# Design review: a minibinder for bacterial deoxyuridine 5'-triphosphate nucleotidohydrolase

Target sequence: MSEMRVKIHAMRGAQLPDKASEGAAGYDVRALLPPDTEIVLEPGDRFAVPTGLYFSIPKGYFITVRPRSGLAIRDGVTLVNSPGTIDSDYRGELKVLVINLGQKAVTIRSQDRIAQLLLERETPFQWEETPLENLDPTQRGAGGFGSTGLA

Starting binder: MIRFKVSQTERELKDGTIYKRIDAKVGPDDDNYVKLVVEYWKKKDGTVDVAINILEQKGYVAEKDLINVIDFMLSVLW

Predicted starting complex, target first:
Amino acid sequence: MSEMRVKIHAMRGAQLPDKASEGAAGYDVRALLPPDTEIVLEPGDRFAVPTGLYFSIPKGYFITVRPRSGLAIRDGVTLVNSPGTIDSDYRGELKVLVINLGQKAVTIRSQDRIAQLLLERETPFQWEETPLENLDPTQRGAGGFGSTGLA
Amino acid sequence: MIRFKVSQTERELKDGTIYKRIDAKVGPDDDNYVKLVVEYWKKKDGTVDVAINILEQKGYVAEKDLINVIDFMLSVLW
Repeated sequence: MSEMRVKIHAMRGAQLPDKASEGAAGYDVRALLPPDTEIVLEPGDRFAVPTGLYFSIPKGYFITVRPRSGLAIRDGVTLVNSPGTIDSDYRGELKVLVINLGQKAVTIRSQDRIAQLLLERETPFQWEETPLENLDPTQRGAGGFGSTGLA
Repeated sequence: MIRFKVSQTERELKDGTIYKRIDAKVGPDDDNYVKLVVEYWKKKDGTVDVAINILEQKGYVAEKDLINVIDFMLSVLW
């Protein structure tokens, strides 16, 4: 199995992202908070949660930051910018922009798994500016939202 | 155990300044806490201004805990 390599630095106390299972597409990332500290998010509140992780992502790739389905269904916890994007030239700390869209306060503790990361390949392309009348026709045409035109 | 009841906002001002704010209620329980705000302005030239305000205090919060909270909030904004 050929695997891409991504350089990663973890601060003291941080953990490297790990897969929840052998078949998982994403790597779980954990919060890094000061000792004996926990964060409480009331409904509607958001916070940039530190992870202590830094990346060198190879050119041509990027990492997406996605919510965990368990947190989403049980607690209504998601990411403000889902999916977040870590570009290949970003060298700052990964902070996960957590928001509580649930109806109860949510507590985040250090080492809680708060998001998942996927490495993705860019698809290079160029815009070809085209007059509206020259766009390739389709059966859908200008129909949206599940509509299909009749010929 | 230090509990941070937090919210965070950010927006860009008309002159391109990035404004950040963290609201926090810090303390062991509802009878002992400090409510505080840290505000942060980063202008286009890289100049940073910071304001720290205590909005409310009830009872007592250990000095060590308050210092650790402020340090943490600042590190999140930087």

All structures and binding effects described here are computed predictions, not experimental measurements.

## 1. Phe4Lys

Phe4Lys is predicted to bind worse than the starting design, the initial baseline. Binder Phe4, in the first strand, rests against target Thr37 and Ile39 and forms backbone hydrogen bonds with Glu38 and Val40. The candidate cannot be placed reliably, perhaps because a charge suits this partly nonpolar spot poorly.

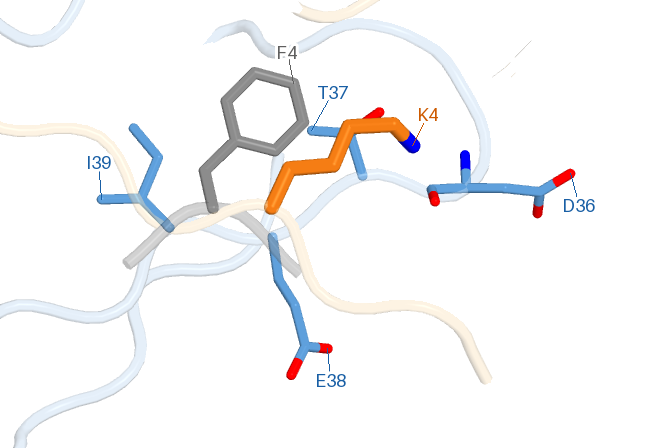
Phe4Lys overlaid on the baseline pose, with the old side chain gray, the new one orange and target Asp36 to Ile39 blue. Dashes in these pictures mark polar contacts in a single prediction; the text counts only contacts that most of the models share.

## 2. Ile2Ser

Ile2Ser scores below the baseline. Binder Ile2 pairs its backbone with target Asp36 and Glu38, whereas the serine candidate has no dependable pose. Serine favors strands less than β-branched isoleucine does, which may loosen the pairing.

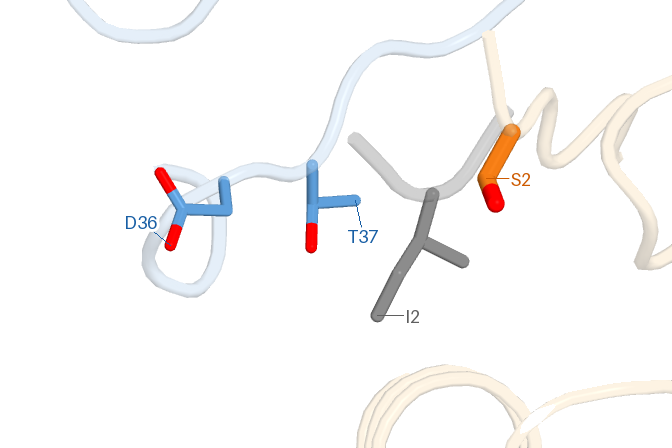
Ile2Ser overlaid on the baseline pose beside target Asp36 and Thr37.

## 3. Ile2Lys and Val6Phe

Together, Ile2Lys and Val6Phe are expected to reduce affinity sharply. Binder Val6 bonds to the backbone of target Val40 and touches Phe47, so both substitutions fall within the strand pairing. A ring might crowd that site, but no trustworthy pose emerges to show it.

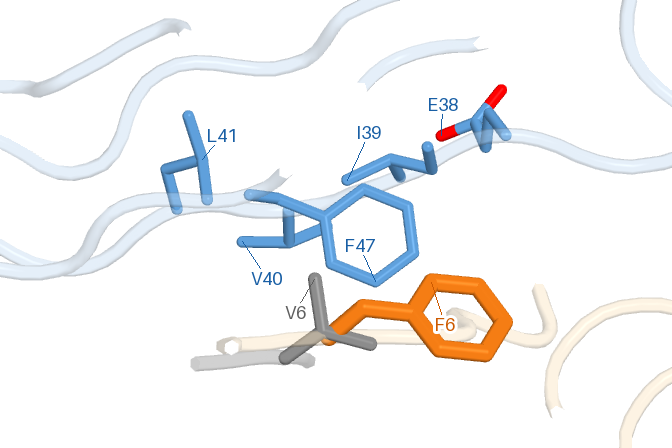
Val6Phe overlaid on the baseline pose near target Ile39, Val40 and Phe47.

## 4. Phe4Ile

With Phe4Ile, the modelled interface improves greatly, and this candidate becomes the baseline. Binder Ile4 keeps the contact with target Thr37 and the backbone bonds to Glu38 and Val40. Target Ile39 now meets binder Val6 instead of positions 4 and 72. Binder Val76 reaches target Ala48, while binder Arg3 loses its hydrogen bond to target Thr107. A compact, strand-favoring side chain plausibly lets the surfaces settle together better.

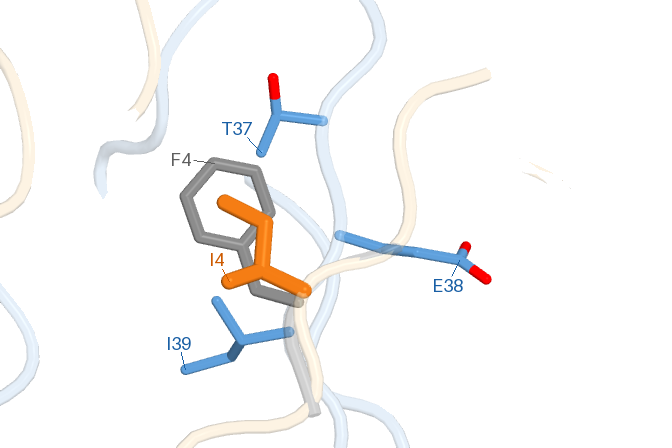
Phe4Ile beside target Thr37, Glu38 and Ile39.

## 5. Lys5Phe and Phe72Leu

The candidate carrying Lys5Phe and Phe72Leu is predicted to bind worse. Binder Phe5 still touches target Val40 and Glu42 but cannot form lysine's salt bridge to Glu42. On the binder helix, Leu72 keeps target Pro34 and Phe47 but gives up Leu33 and Pro50. Either loss could outweigh the contacts that binder Arg3 gains with target Val40 and Thr107.

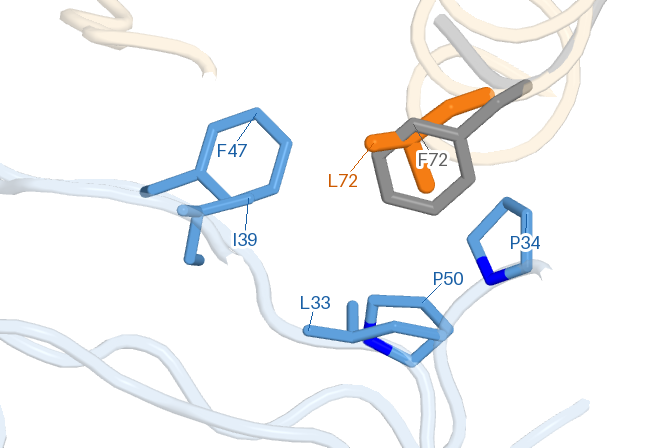
Phe72Leu among target Leu33, Pro34, Phe47 and Pro50.

## 6. Ile2Lys and Gln8Arg

Ile2Lys with Gln8Arg scores far below the baseline. Binder Gln8 pairs with the backbone of target Arg46, lies against Phe47 and hydrogen-bonds to the Ala48 backbone. Arginine may not reproduce that fit, although the pose is too uncertain to tell and Lys2 could be responsible.

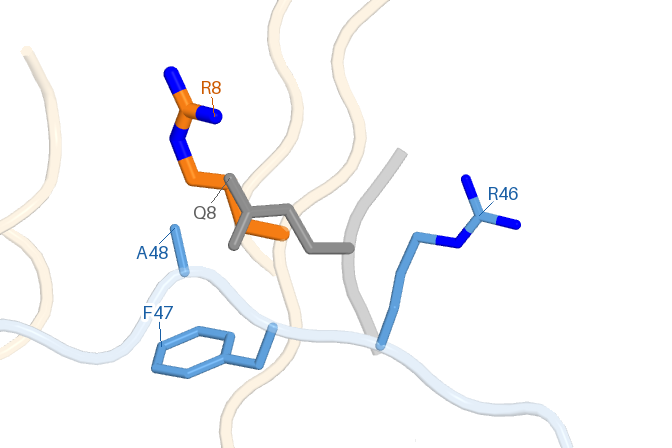
Gln8Arg overlaid on the baseline pose by target Arg46, Phe47 and Ala48.

## 7. Arg3Glu, Val6Ile and Ser7Ile

The modelled interface deteriorates severely with Arg3Glu, Val6Ile and Ser7Ile. In the baseline, binder Arg3 forms a salt bridge with target Glu38, while positions 6 and 7 touch target Ile39, Phe47 and Asp45. The candidate lacks a credible placement. Repulsion from Glu38 is one possible cause, and added bulk is another.

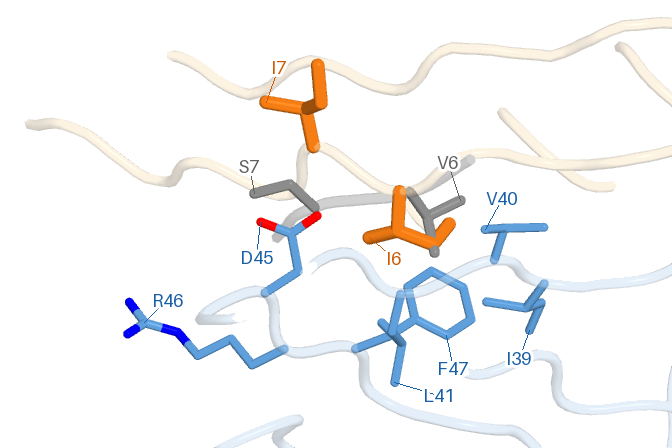
Val6Ile and Ser7Ile near target Ile39, Asp45 and Phe47.

## 8. Ile4Tyr, Phe72Ile and Val76Phe

Combining Ile4Tyr, Phe72Ile and Val76Phe is expected to reduce affinity greatly. Binder Phe72 and Val76 both cover target Phe47 and Pro50, and binder Ile4 sits against target Thr37. Resizing all three may spoil the fit, but there is no reliable pose to inspect.

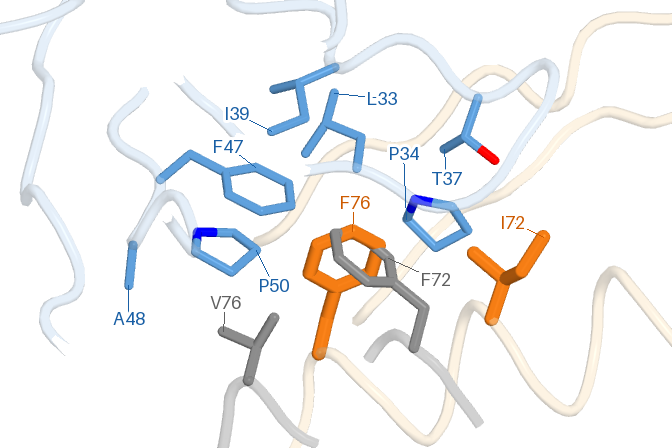
Val76Phe and Phe72Ile near target Pro34, Phe47 and Pro50.

## 9. Met1Ile

Met1Ile scores about level with the baseline and is not adopted. The binder's first residue keeps target Asp36 and Glu38 as neighbors but loses Thr37, suggesting that this contact matters little.

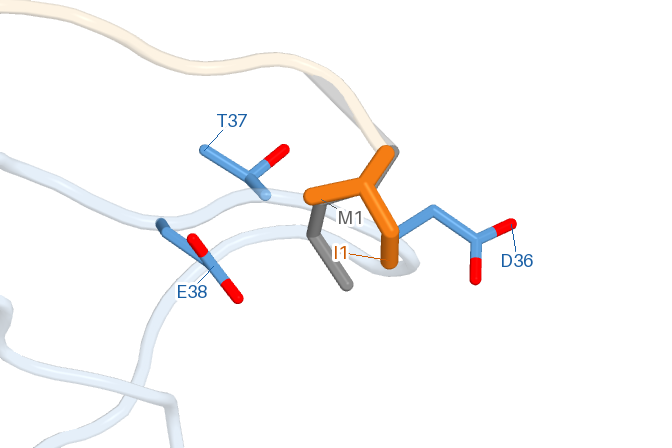
Met1Ile beside target Asp36, Thr37 and Glu38.

## 10. Ile4His and Val76Asp

With Ile4His and Val76Asp, the candidate is predicted to bind far worse. The strand slips: binder His4 pairs with target Asp36 and Glu38 instead of Glu38 and Val40, and binder Met1 loses its contacts. Binder Asp76 only grazes target Lys95, abandoning Phe47, Ala48 and Pro50. Both sites probably prefer nonpolar side chains, though their effects are not separated.

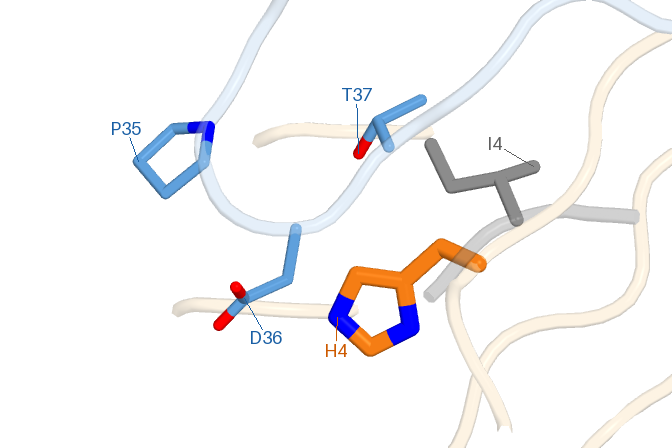
Ile4His near target Pro35, Asp36 and Thr37, with the old binder overlaid on the new pose.

## 11. Arg3Trp and Phe72Trp

Arg3Trp plus Phe72Trp scores far below the baseline. Binder Trp3 trades the salt bridge with target Glu38 for contact with Val40. Binder Trp72 keeps phenylalanine's partners and, along with Ile4, gains target Ile39. The extra contact evidently does not compensate, whether the cost is the lost charge pair or the bulkier rings.

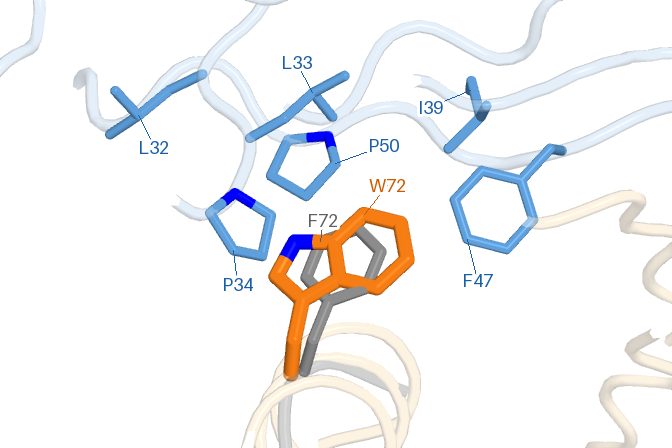
Phe72Trp among target Leu33, Pro34, Ile39, Phe47 and Pro50.

## 12. Met1Trp, Ile2Lys and Arg3Asn

Met1Trp, Ile2Lys and Arg3Asn together are expected to reduce affinity steeply. The original binder residues hold target Asp36 to Glu38, and no convincing pose remains without them. Asparagine cannot supply the salt bridge, but any of the three substitutions may contribute.

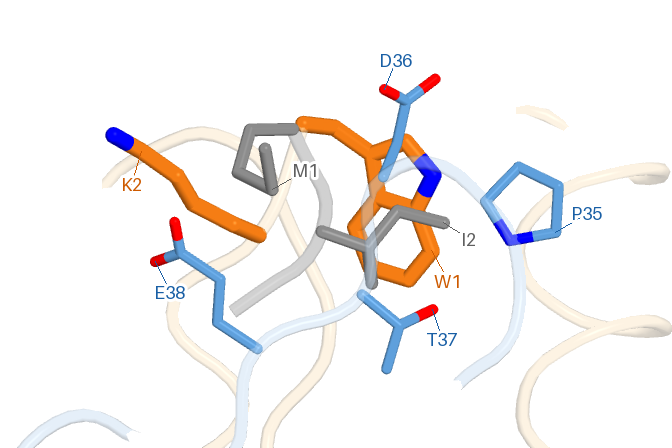
Met1Trp and Ile2Lys beside target Pro35 to Glu38.

## 13. Ser7Arg and Met73Phe

The modelled interface improves with Ser7Arg and Met73Phe, and both enter the baseline. Binder Arg7 touches target Asp45 as serine did, adding a complementary charge but no salt bridge. Binder Phe73 reaches target Phe47, where methionine had no lasting contact. Either electrostatics or aromatic packing could explain the gain.

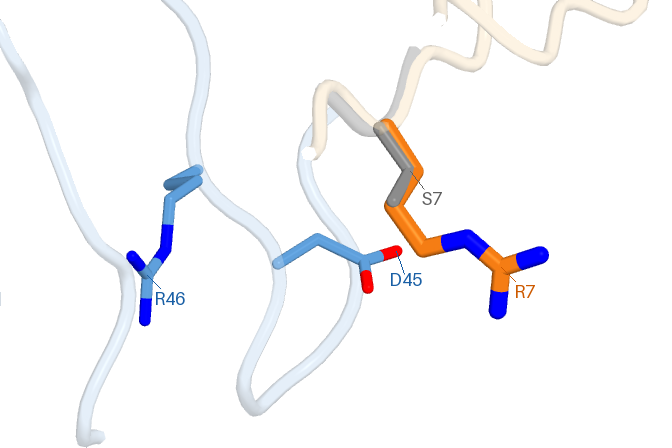
Ser7Arg beside target Asp45 and Arg46.

## 14. Val6His and Phe72Ile

The Val6His and Phe72Ile candidate is predicted to bind much worse. Binder Val6 and Phe72 both lean on target Phe47, and the ring also covers target Leu33, Pro34, Ile39 and Pro50. The new pose is uncertain, but a polar group and a shorter side chain may serve this hydrophobic patch poorly.

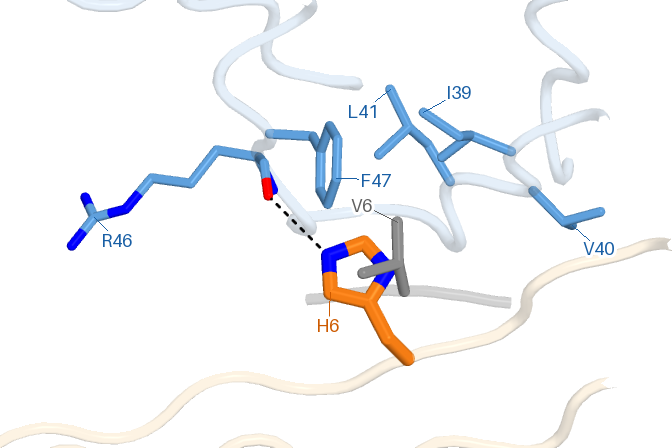
Val6His near target Ile39, Val40 and Phe47.

## 15. Ile2Arg

Ile2Arg is expected to reduce affinity. Binder Arg2 preserves the backbone pairing with target Asp36 and Glu38 and adds a hydrogen bond to Thr37. Neighboring binder Arg3 gains a bond to target Thr107 but loses its packing against Glu38. The added bonds may not repay the loss of isoleucine's strand preference.

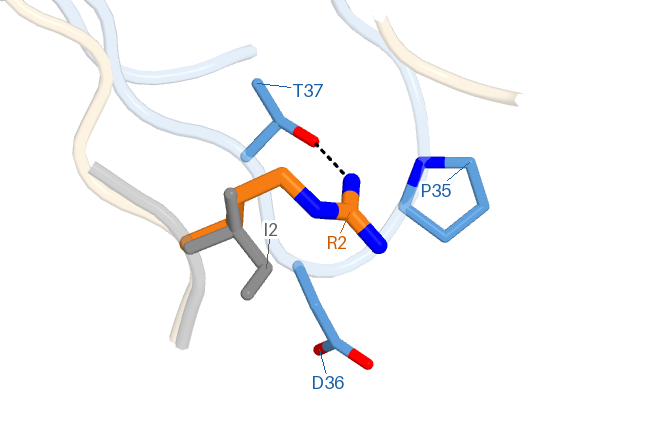
Ile2Arg beside target Pro35, Asp36 and Thr37.

## 16. Met1Ile, Asn68Met and Trp78Asn

The combination of Met1Ile, Asn68Met and Trp78Asn scores above the baseline and replaces it. Binder Met68 makes a new nonpolar contact with target Pro34, while position 78 still only brushes target Lys95. Binder Ile1 again loses target Thr37, and binder Val76 loses target Ala48. Met1Ile was neutral alone on an earlier baseline, and Met68 is a plausible but unisolated source of the gain.

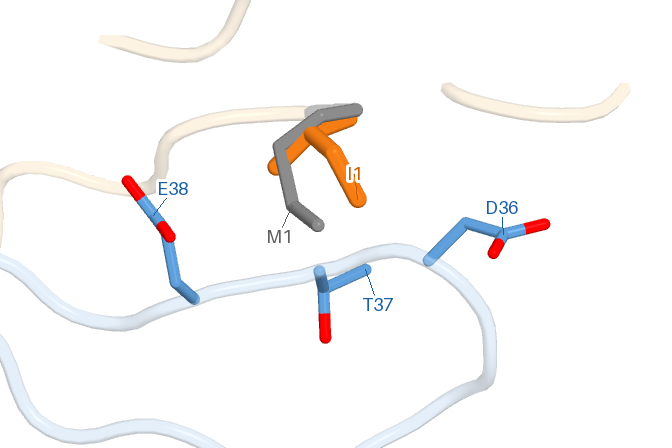
Met1Ile alongside target Asp36, Thr37 and Glu38.

## 17. Ile2His

Under Ile2His, the modelled interface deteriorates. The backbone bonds to target Asp36 and Glu38 persist, and target Val40 touches binder Arg3 instead of Lys5. These contacts do not explain the result, although weaker strand preference would again fit.

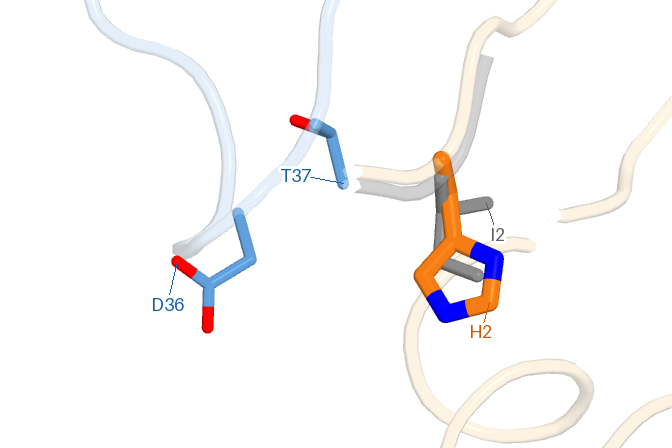
Ile2His beside target Asp36 and Thr37.

## 18. Arg7Lys, Val34Thr and Ala51Asp

Arg7Lys, Val34Thr and Ala51Asp leave predicted binding essentially unchanged, so the baseline stays. Binder Lys7 keeps a positive charge against target Asp45, and binder positions 34 and 51 make no persistent target contact before or after.

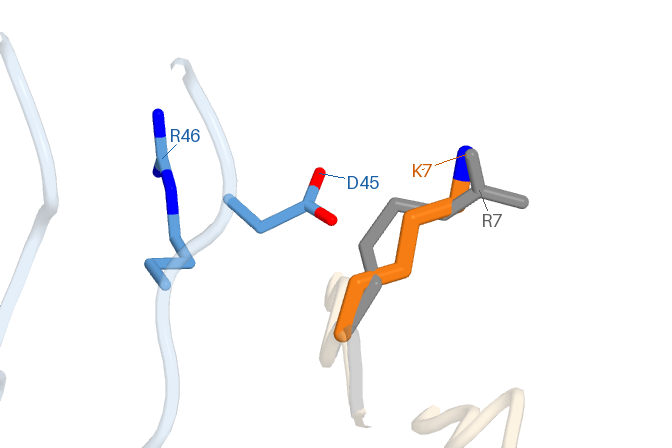
Arg7Lys beside target Asp45 and Arg46.

## Final design and target preferences

Candidate 16 is the best overall and is predicted to bind far better than the start, with a confidently modelled interface. It carries Met1Ile, Phe4Ile, Ser7Arg, Asn68Met, Met73Phe and Trp78Asn.

Final binder: IIRIKVRQTERELKDGTIYKRIDAKVGPDDDNYVKLVVEYWKKKDGTVDVAINILEQKGYVAEKDLIMVIDFFLSVLN

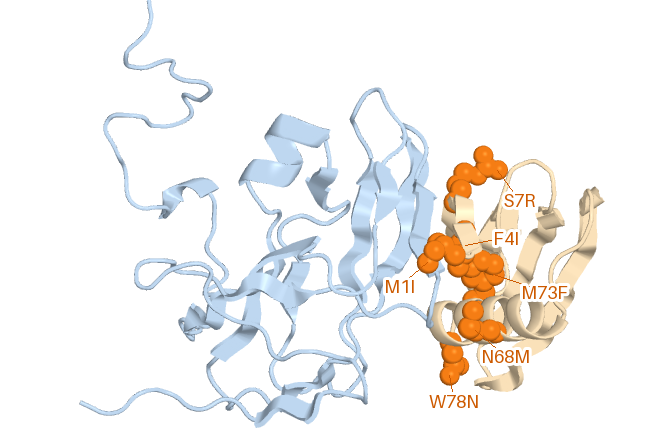
The final complex, with the target pale blue, the binder pale orange and side chains that differ from the start as orange spheres.

The predictions favor a binder strand whose positions 2, 4, 6 and 8 pair with the backbone of target Asp36, Glu38, Val40 and Arg46. Isoleucine at 2 and 4 has the clearest support, while Val6 and Gln8 are tested only in combinations. Between them, positive residues at 3, 5 and 7 face target Glu38, Glu42 and Asp45.

On the binder helix, the predictions favor nonpolar cover for target Leu33, Pro34, Phe47 and Pro50, supplied by Met68, Phe72 and Val76. Binder Phe73 is retained, although its contact with target Phe47 is not evident in the final model. The binder backbone at Ser75 and Val76 also hydrogen-bonds to target Lys95.

The predictions argue against polar or charged residues at binder positions 2 and 4, and against rings at 4. Less directly, they disfavor removing the salt bridges at 3 and 5, enlarging Val6, resizing Phe72, or placing bulk or charge at 76.